Client: My target is a DUF4440 domain-containing protein from Aquimarina: MKNYFLLLLLVTGSVFSQNANTLKKTALRDAKATSKASVDRNLSQMLKYTHPNIFDAFGQEQLMETMNDNFRTMDAQNIKVKKSKIEEVAELKKEGKEYRCLIKNTVEMDFSGRSVVIKGSLFGFYDSKKSQWYFVESNKLLDDPDTQKLFPNFKTDIEIPLDEHIAEN
My starting design is an 82-residue minibinder: LSKGKKNAFLFSSLFDPPAGYIIDVYIKFMANGMSEEKDREKAYKELQEIKKELVKEGATMEDILEAVSEKRDEALREEAKR

Predicted structure:
Amino acid sequence: MKNYFLLLLLVTGSVFSQNANTLKKTALRDAKATSKASVDRNLSQMLKYTHPNIFDAFGQEQLMETMNDNFRTMDAQNIKVKKSKIEEVAELKKEGKEYRCLIKNTVEMDFSGRSVVIKGSLFGFYDSKKSQWYFVESNKLLDDPDTQKLFPNFKTDIEIPLDEHIAEN
Amino acid sequence: LSKGKKNAFLFSSLFDPPAGYIIDVYIKFMANGMSEEKDREKAYKELQEIKKELVKEGATMEDILEAVSEKRDEALREEAKR
């Protein structure tokens, strides 16, 4: 009796710890895949990680058109992404019925030969049916009315840091 | 202005680099063209307000960058008159 009870408690504790570690690993996996898709301009992969609320509001054709329009504008303005790095999962927790996370990232850009570094963050939403994360720019959830219409009454206890811009000659 | 007005410019936060980052860096670069620090701070604030207004109207990244560039050029012309 005593030995089986103690063993059950130990096994249960290990499973919960492994699940949290697995969620962080998948968040890093999917954040890196999202970043790579954008840098590579892989539209189908960018659509794969688009949050369903955004995808359902606009549809594939309009989303792809806008992605291509943005890339064309960047090319016309001689704006290039030099590097995009996923730094860490700063926080991950369950809020209501949904696992969420905050990803810190760093983007290095070139504006006609001038380098700029942006330290920002992505807010993640976990889809347990697909075992996949979706990401939205964190500060838009707080201060962009059109994003807020797609995520009505959004509230989180996860700390969302302000973005930082660092100009480098 | 049609459905492009509300298109995925606002959802270019779909990933790296977000269009918002690009616009904010562009605004900073354009404002730094002014010769005096007070004029750079004023230009930065004015260009950010133009961005906010155009985002509310559903403007594209291209439209916003064009409007920011035009406003900066106007400010430089006014500076040259002094």
What is the site like?

Consultant: The target's helices present hydrophobic side chains such as Phe58, Met67 and Met74, and its strands add Val81, Phe111 and Ile118. Its charged residues include Glu137, Lys140 and Asp163. Every structure and binding effect here is computed, not measured.

Client: Is the first trial, Asp24Asn, worth synthesizing for tighter binding?

Consultant: No, it is predicted to bind worse. The replacement removes a negative charge from binder helix 2, but neither version can be placed reliably on the target, so contacts offer no explanation.

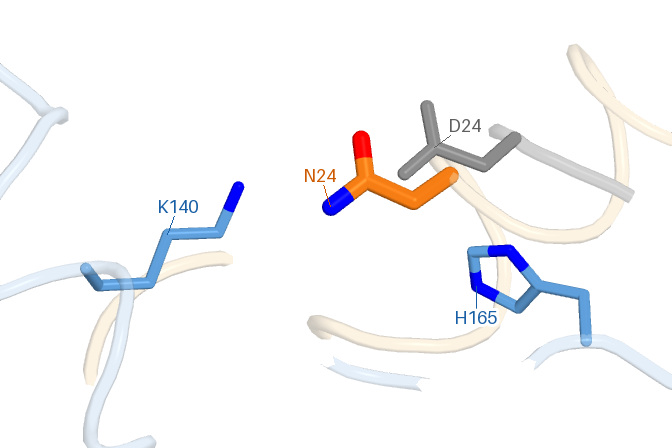
Asp24Asn is shown with target Lys140 and His165, with the old side chain gray, the new one orange and target residues blue. These views use one predicted model apiece and draw its polar contacts as dashes; the text goes by what most predictions agree on, which may be fewer bonds.

Client: Should I prioritize Asp16Ser with Tyr21Asn?

Consultant: No, predicted binding falls. A binder loop loses an acid and helix 2 loses an aromatic ring, but the docking remains too uncertain to interpret. The starting design stays the incumbent.

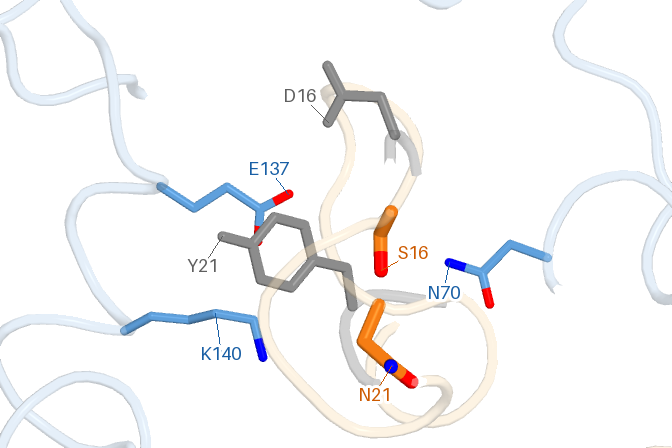
Asp16Ser and Tyr21Asn are shown with target Asn70, Glu137 and Lys140, the old binder overlaid on the new pose.

Client: True or false: Tyr21Lys changes binding very little.

Consultant: False; predicted binding improves. The binder now takes a defined position, with Lys21 lying against target Ile118 and forming salt bridges to Glu137 and Asp163. A long, positive side chain plausibly anchors helix 2 at this acidic pair. This becomes the incumbent.

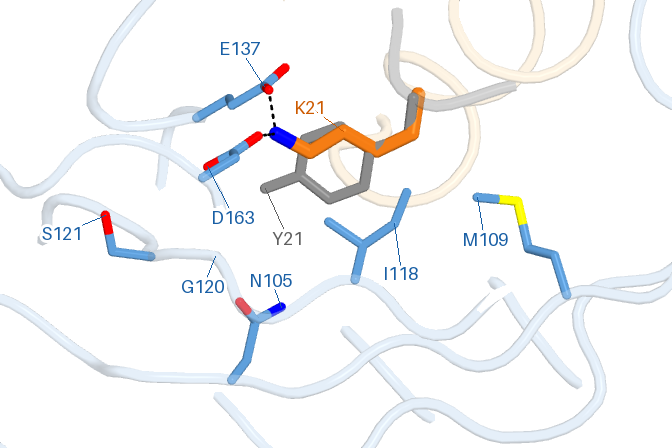
Tyr21Lys is shown with target Ile118, Glu137 and Asp163.

Client: Is Leu10Ile with Pro18Val worth making?

Consultant: No, expect weaker binding. In helix 2, position 18 goes from grazing target Ser38 to contacting Val81 and Val107. In helix 1, however, position 10 loses target Phe58. That loss may outweigh the gain, though the replacements are not separated.

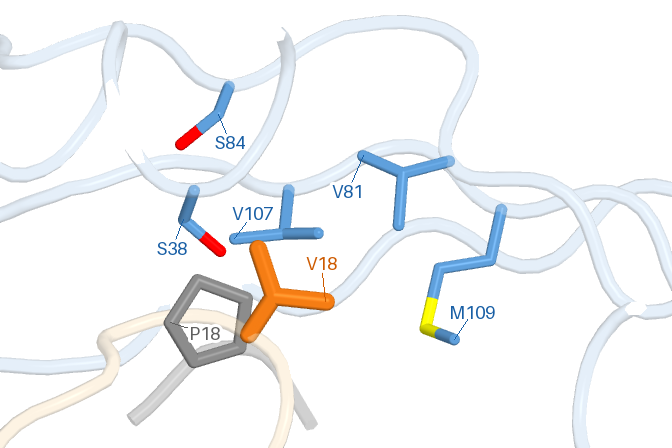
Pro18Val is shown with target Ser38, Val81 and Val107.

Client: Does Lys21His deserve priority?

Consultant: No, modelled binding falls. Histidine keeps target Ile118 and hydrogen-bonds to Asp163, but both salt bridges disappear. Being shorter and mostly neutral, it probably serves the acidic pair less well than lysine.

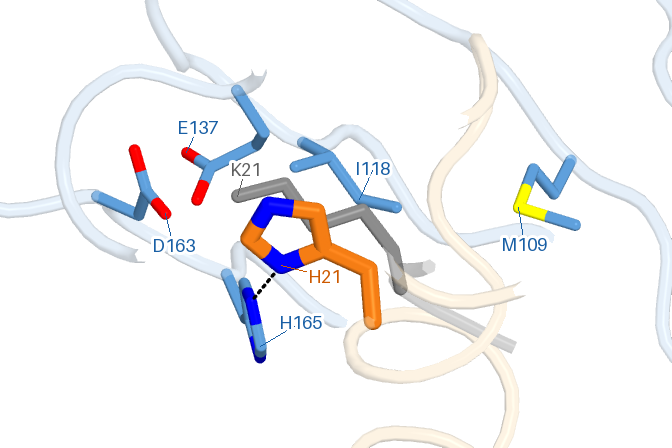
Lys21His is shown with target Ile118, Glu137 and Asp163.

Client: True or false: Leu65His makes little difference.

Consultant: False; predicted binding deteriorates sharply. Leu65, in binder helix 4, only brushes target Thr73, Gln77 and Ile79, yet with histidine there is no reliable docking. Such light contacts hardly explain this; perhaps leucine supports the binder's own fold.

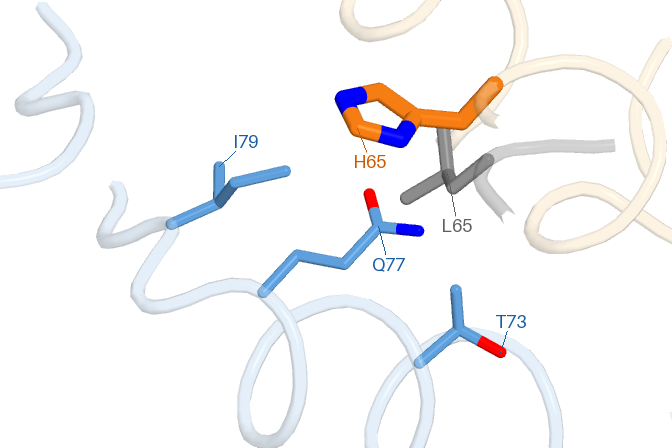
Leu65His is shown with target Thr73, Gln77 and Ile79.

Client: Would Ile22His be worth synthesizing?

Consultant: No, it is predicted to bind far worse. Ile22, in binder helix 2, nestles among target Met74, Ile79, Met109 and Phe111. With histidine, the binder's placement becomes uncertain, probably because a polar ring is costly to bury in that oily patch.

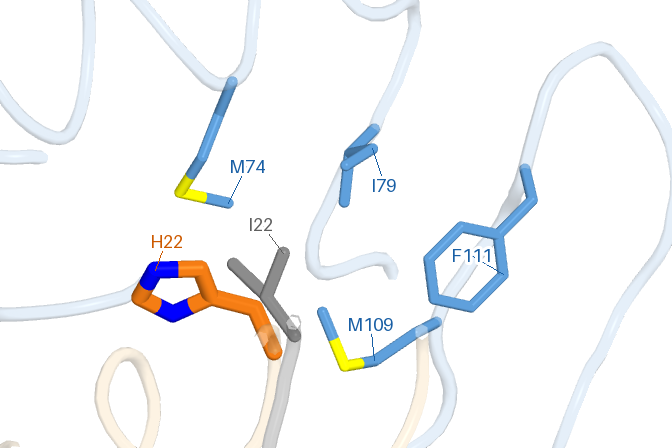
Ile22His is shown with target Met74, Ile79, Met109 and Phe111.

Client: Should Met61Ser go high on my list?

Consultant: No, computed binding drops steeply. Met61 rests binder helix 4 against target Asn70 and Thr73, and the serine variant has no dependable placement. Serine is presumably too short to supply that packing.

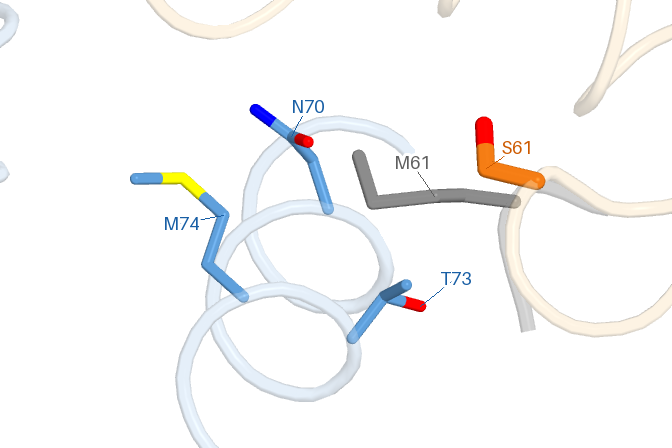
Met61Ser is shown with target Asn70, Thr73 and Met74.

Client: True or false: Pro18Leu with Met61Phe leaves binding much as it is.

Consultant: False; predicted binding deteriorates. Binder Leu18 reaches target Ser38, Val81 and Val107, where proline only grazes Ser38. Binder Phe61 keeps target Thr73 but trades Asn70 for Met74, and the binder shifts. The rigid ring may fit poorly, though this trial cannot assign blame.

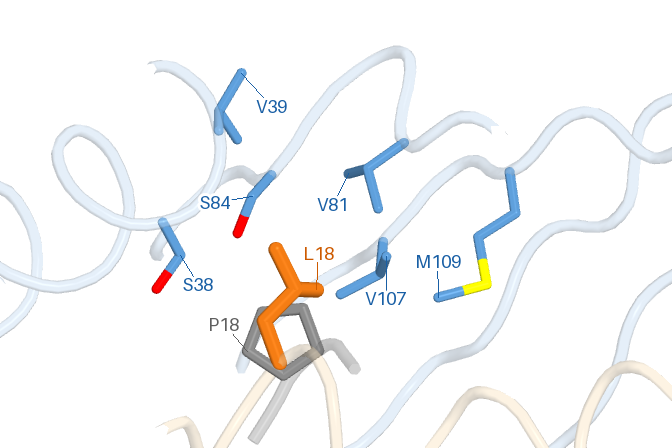
Pro18Leu is shown with target Ser38, Val81 and Val107.

Client: Is Phe11Ala worth making?

Consultant: Yes, it is expected to bind more tightly. In binder helix 1, phenylalanine only skims target Thr66, whereas alanine sits against Phe58. The small side chain may let the helix settle closer. Ala11 joins Lys21 in the incumbent.

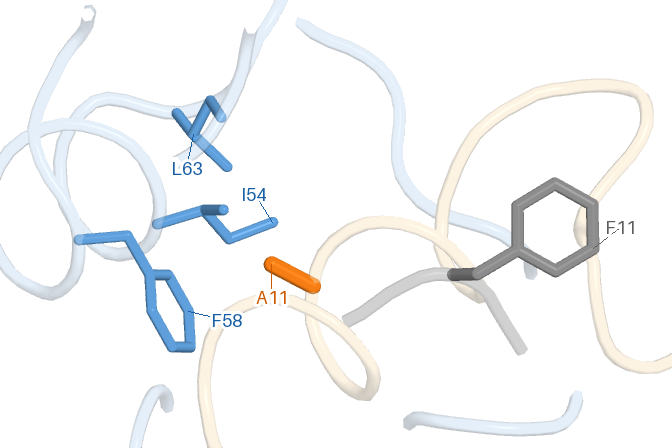
Phe11Ala is shown with target Ile54, Phe58 and Leu63, the old binder overlaid on the new pose.

Client: Should I prioritize Ser12Tyr with Met61Val?

Consultant: No, predicted binding falls a long way. Binder Ser12 hydrogen-bonds to target Asn70, while tyrosine merely brushes Glu137 and Lys140. Binder Val61 keeps target Thr73 but also loses Asn70. The binder shifts, and its Ala11 leaves target Phe58. Either replacement could be responsible.

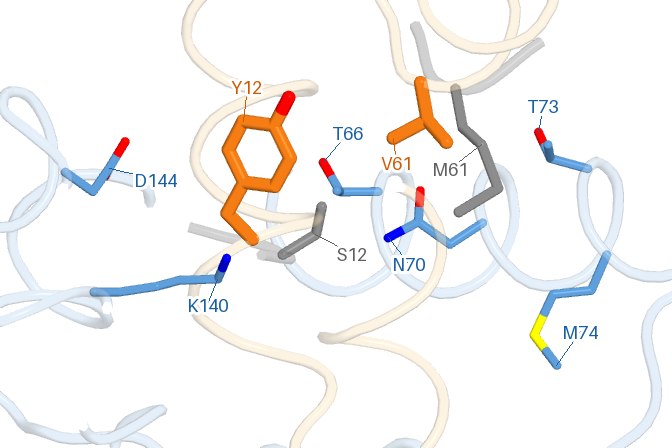
Ser12Tyr and Met61Val are shown with target Asn70, Thr73 and Lys140.

Client: True or false: Lys28Ala with Phe29His has little effect.

Consultant: False; modelled binding is far worse. In binder helix 2, position 28 gives up only a faint contact with target Glu168. Position 29 keeps target Arg114 but loses Phe111 and Val116. That lost hydrophobic packing seems the likelier cause, although it is not isolated.

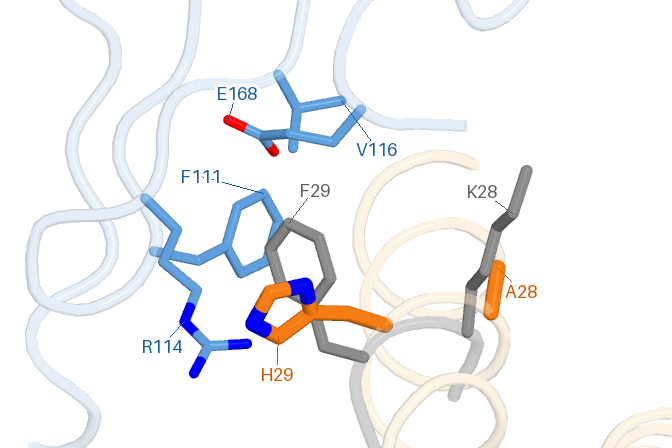
Lys28Ala and Phe29His are shown with target Phe111, Arg114, Val116 and Glu168.

Client: Is Pro18Leu with Phe29Leu worth synthesizing?

Consultant: Yes, predicted binding improves, and both enter the incumbent. Binder position 18 exchanges target Glu137 for Val81 and Val107, natural partners for leucine. Binder Leu29 keeps target Phe111, Arg114 and Val116 and adds Glu168. The credit cannot be divided, but this casts more suspicion on Met61Phe in the earlier pairing.

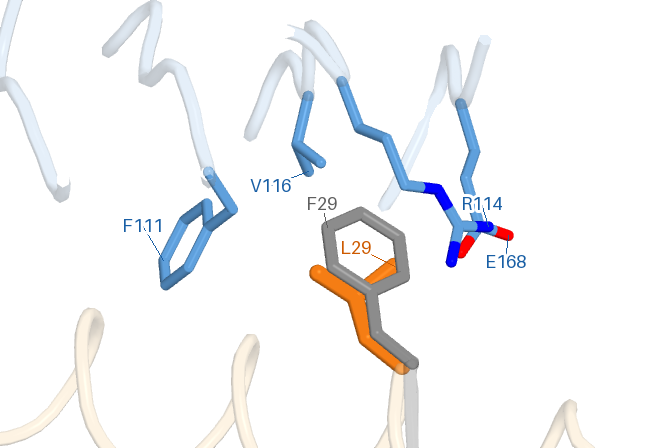
Phe29Leu is shown with target Phe111, Arg114, Val116 and Glu168.

Client: Does Leu14Tyr with Phe15Ala merit priority?

Consultant: Yes, computed binding rises, and both helix 1 replacements carry forward. Tyr14 keeps target Ile54, trades Phe58 for Lys140 and Leu150, and hydrogen-bonds to Thr147's side chain and backbone. Binder Ala15 retains target Met67 but gives up Met46, Leu47, Thr50 and Leu63. The new hydrogen bonds may outweigh that loss, or alanine may relieve crowding.

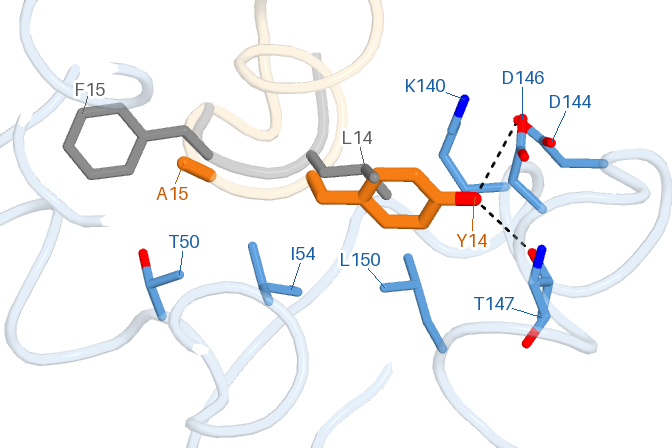
Leu14Tyr and Phe15Ala are shown with target Ile54, Lys140, Thr147 and Leu150.

Client: True or false: Asp16Leu with Val25Phe performs much like the incumbent.

Consultant: False; predicted binding deteriorates greatly. In the binder loop, Leu16 loses aspartate's hydrogen bond to target Ser38 and swaps Met67 for Phe71. In helix 2, Phe25 keeps target Phe111 and Val116 but trades Ile118 for His165. The missing bond, the extra bulk or both could matter.

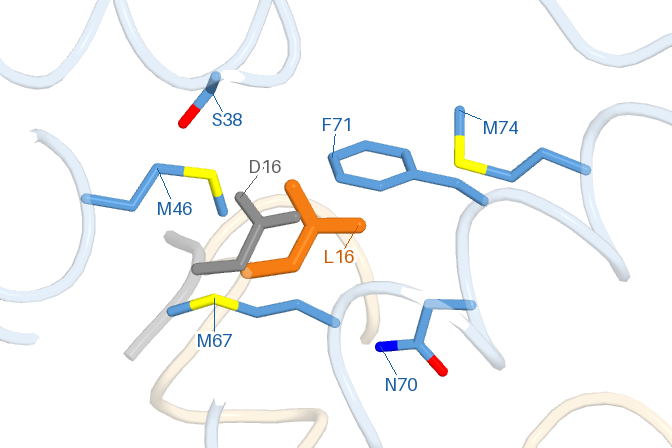
Asp16Leu is shown with target Ser38, Met46, Met67 and Phe71.

Client: Is Leu10Lys worth making for tighter binding?

Consultant: Probably not; predicted binding looks unchanged, so Leu10 stays. Lysine keeps the contacts with target Phe58 and Asp146 and adds a salt bridge to the latter. That bridge may only repay the cost of stripping water from the charges.

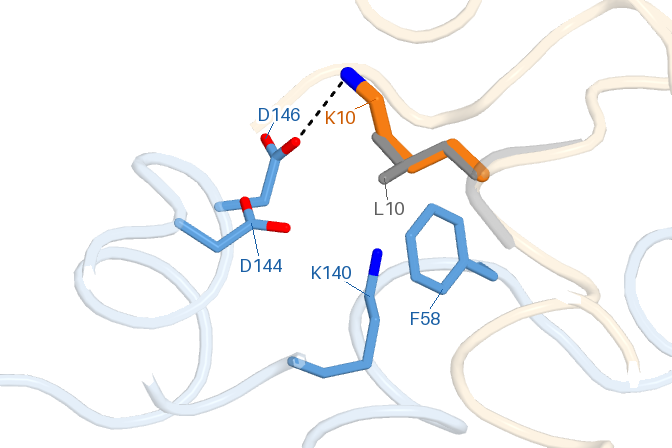
Leu10Lys is shown with target Phe58 and Asp146.

Client: Should I prioritize Val25Gly with Glu62Ala?

Consultant: No particular reason; modelled binding is about the same, and the incumbent stands. Binder Gly25 only skims target Phe111, Val116 and Ile118, which valine contacts firmly, while Ala62 in helix 4 keeps target Thr73. New contacts elsewhere, including binder Phe9 with target Asn70, may compensate.

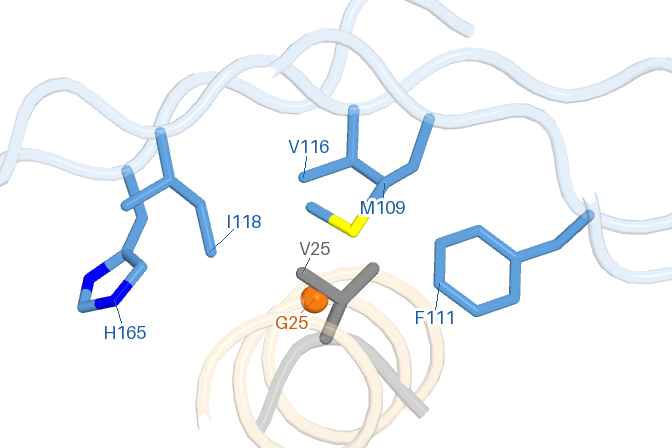
Val25Gly is shown with target Phe111, Val116 and Ile118.

Client: Which design ranks best overall?

Consultant: The one carrying Phe11Ala, Leu14Tyr, Phe15Ala, Pro18Leu, Tyr21Lys and Phe29Leu. It has a confidently modelled interface and is predicted to bind far better than the start: LSKGKKNAFLASSYADPLAGKIIDVYIKLMANGMSEEKDREKAYKELQEIKKELVKEGATMEDILEAVSEKRDEALREEAKR

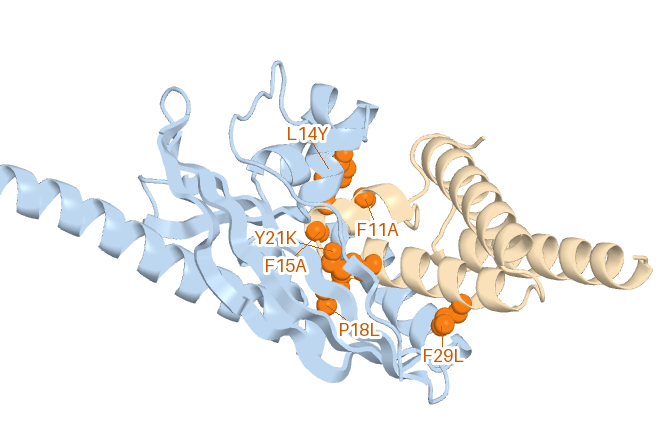
The final complex shows the target in pale blue and the binder in pale orange, with side chains that differ from the start as orange spheres.

Client: What does this target want from a binder?

Consultant: On binder helix 2, the predictions favor lysine at 21 for target Glu137 and Asp163, with hydrophobic residues around it: leucine at 18 for target Val81 and Val107, isoleucine at 22 for the Met74 patch, and leucine at 29 for Phe111.

On helix 1, they favor a small alanine at 11, and a hydrogen-bonding tyrosine at 14 together with alanine at 15. They also support keeping Met61 and Leu65 in helix 4 and, on evidence from paired replacements only, binder Ser12 and Asp16 for their hydrogen bonds to target Asn70 and Ser38.

They argue against histidine at binder positions 21, 22 or 65 and serine at 61. Less certainly, they disfavor histidine at 29, valine or phenylalanine at 61, and bulky rings at 12 or 25.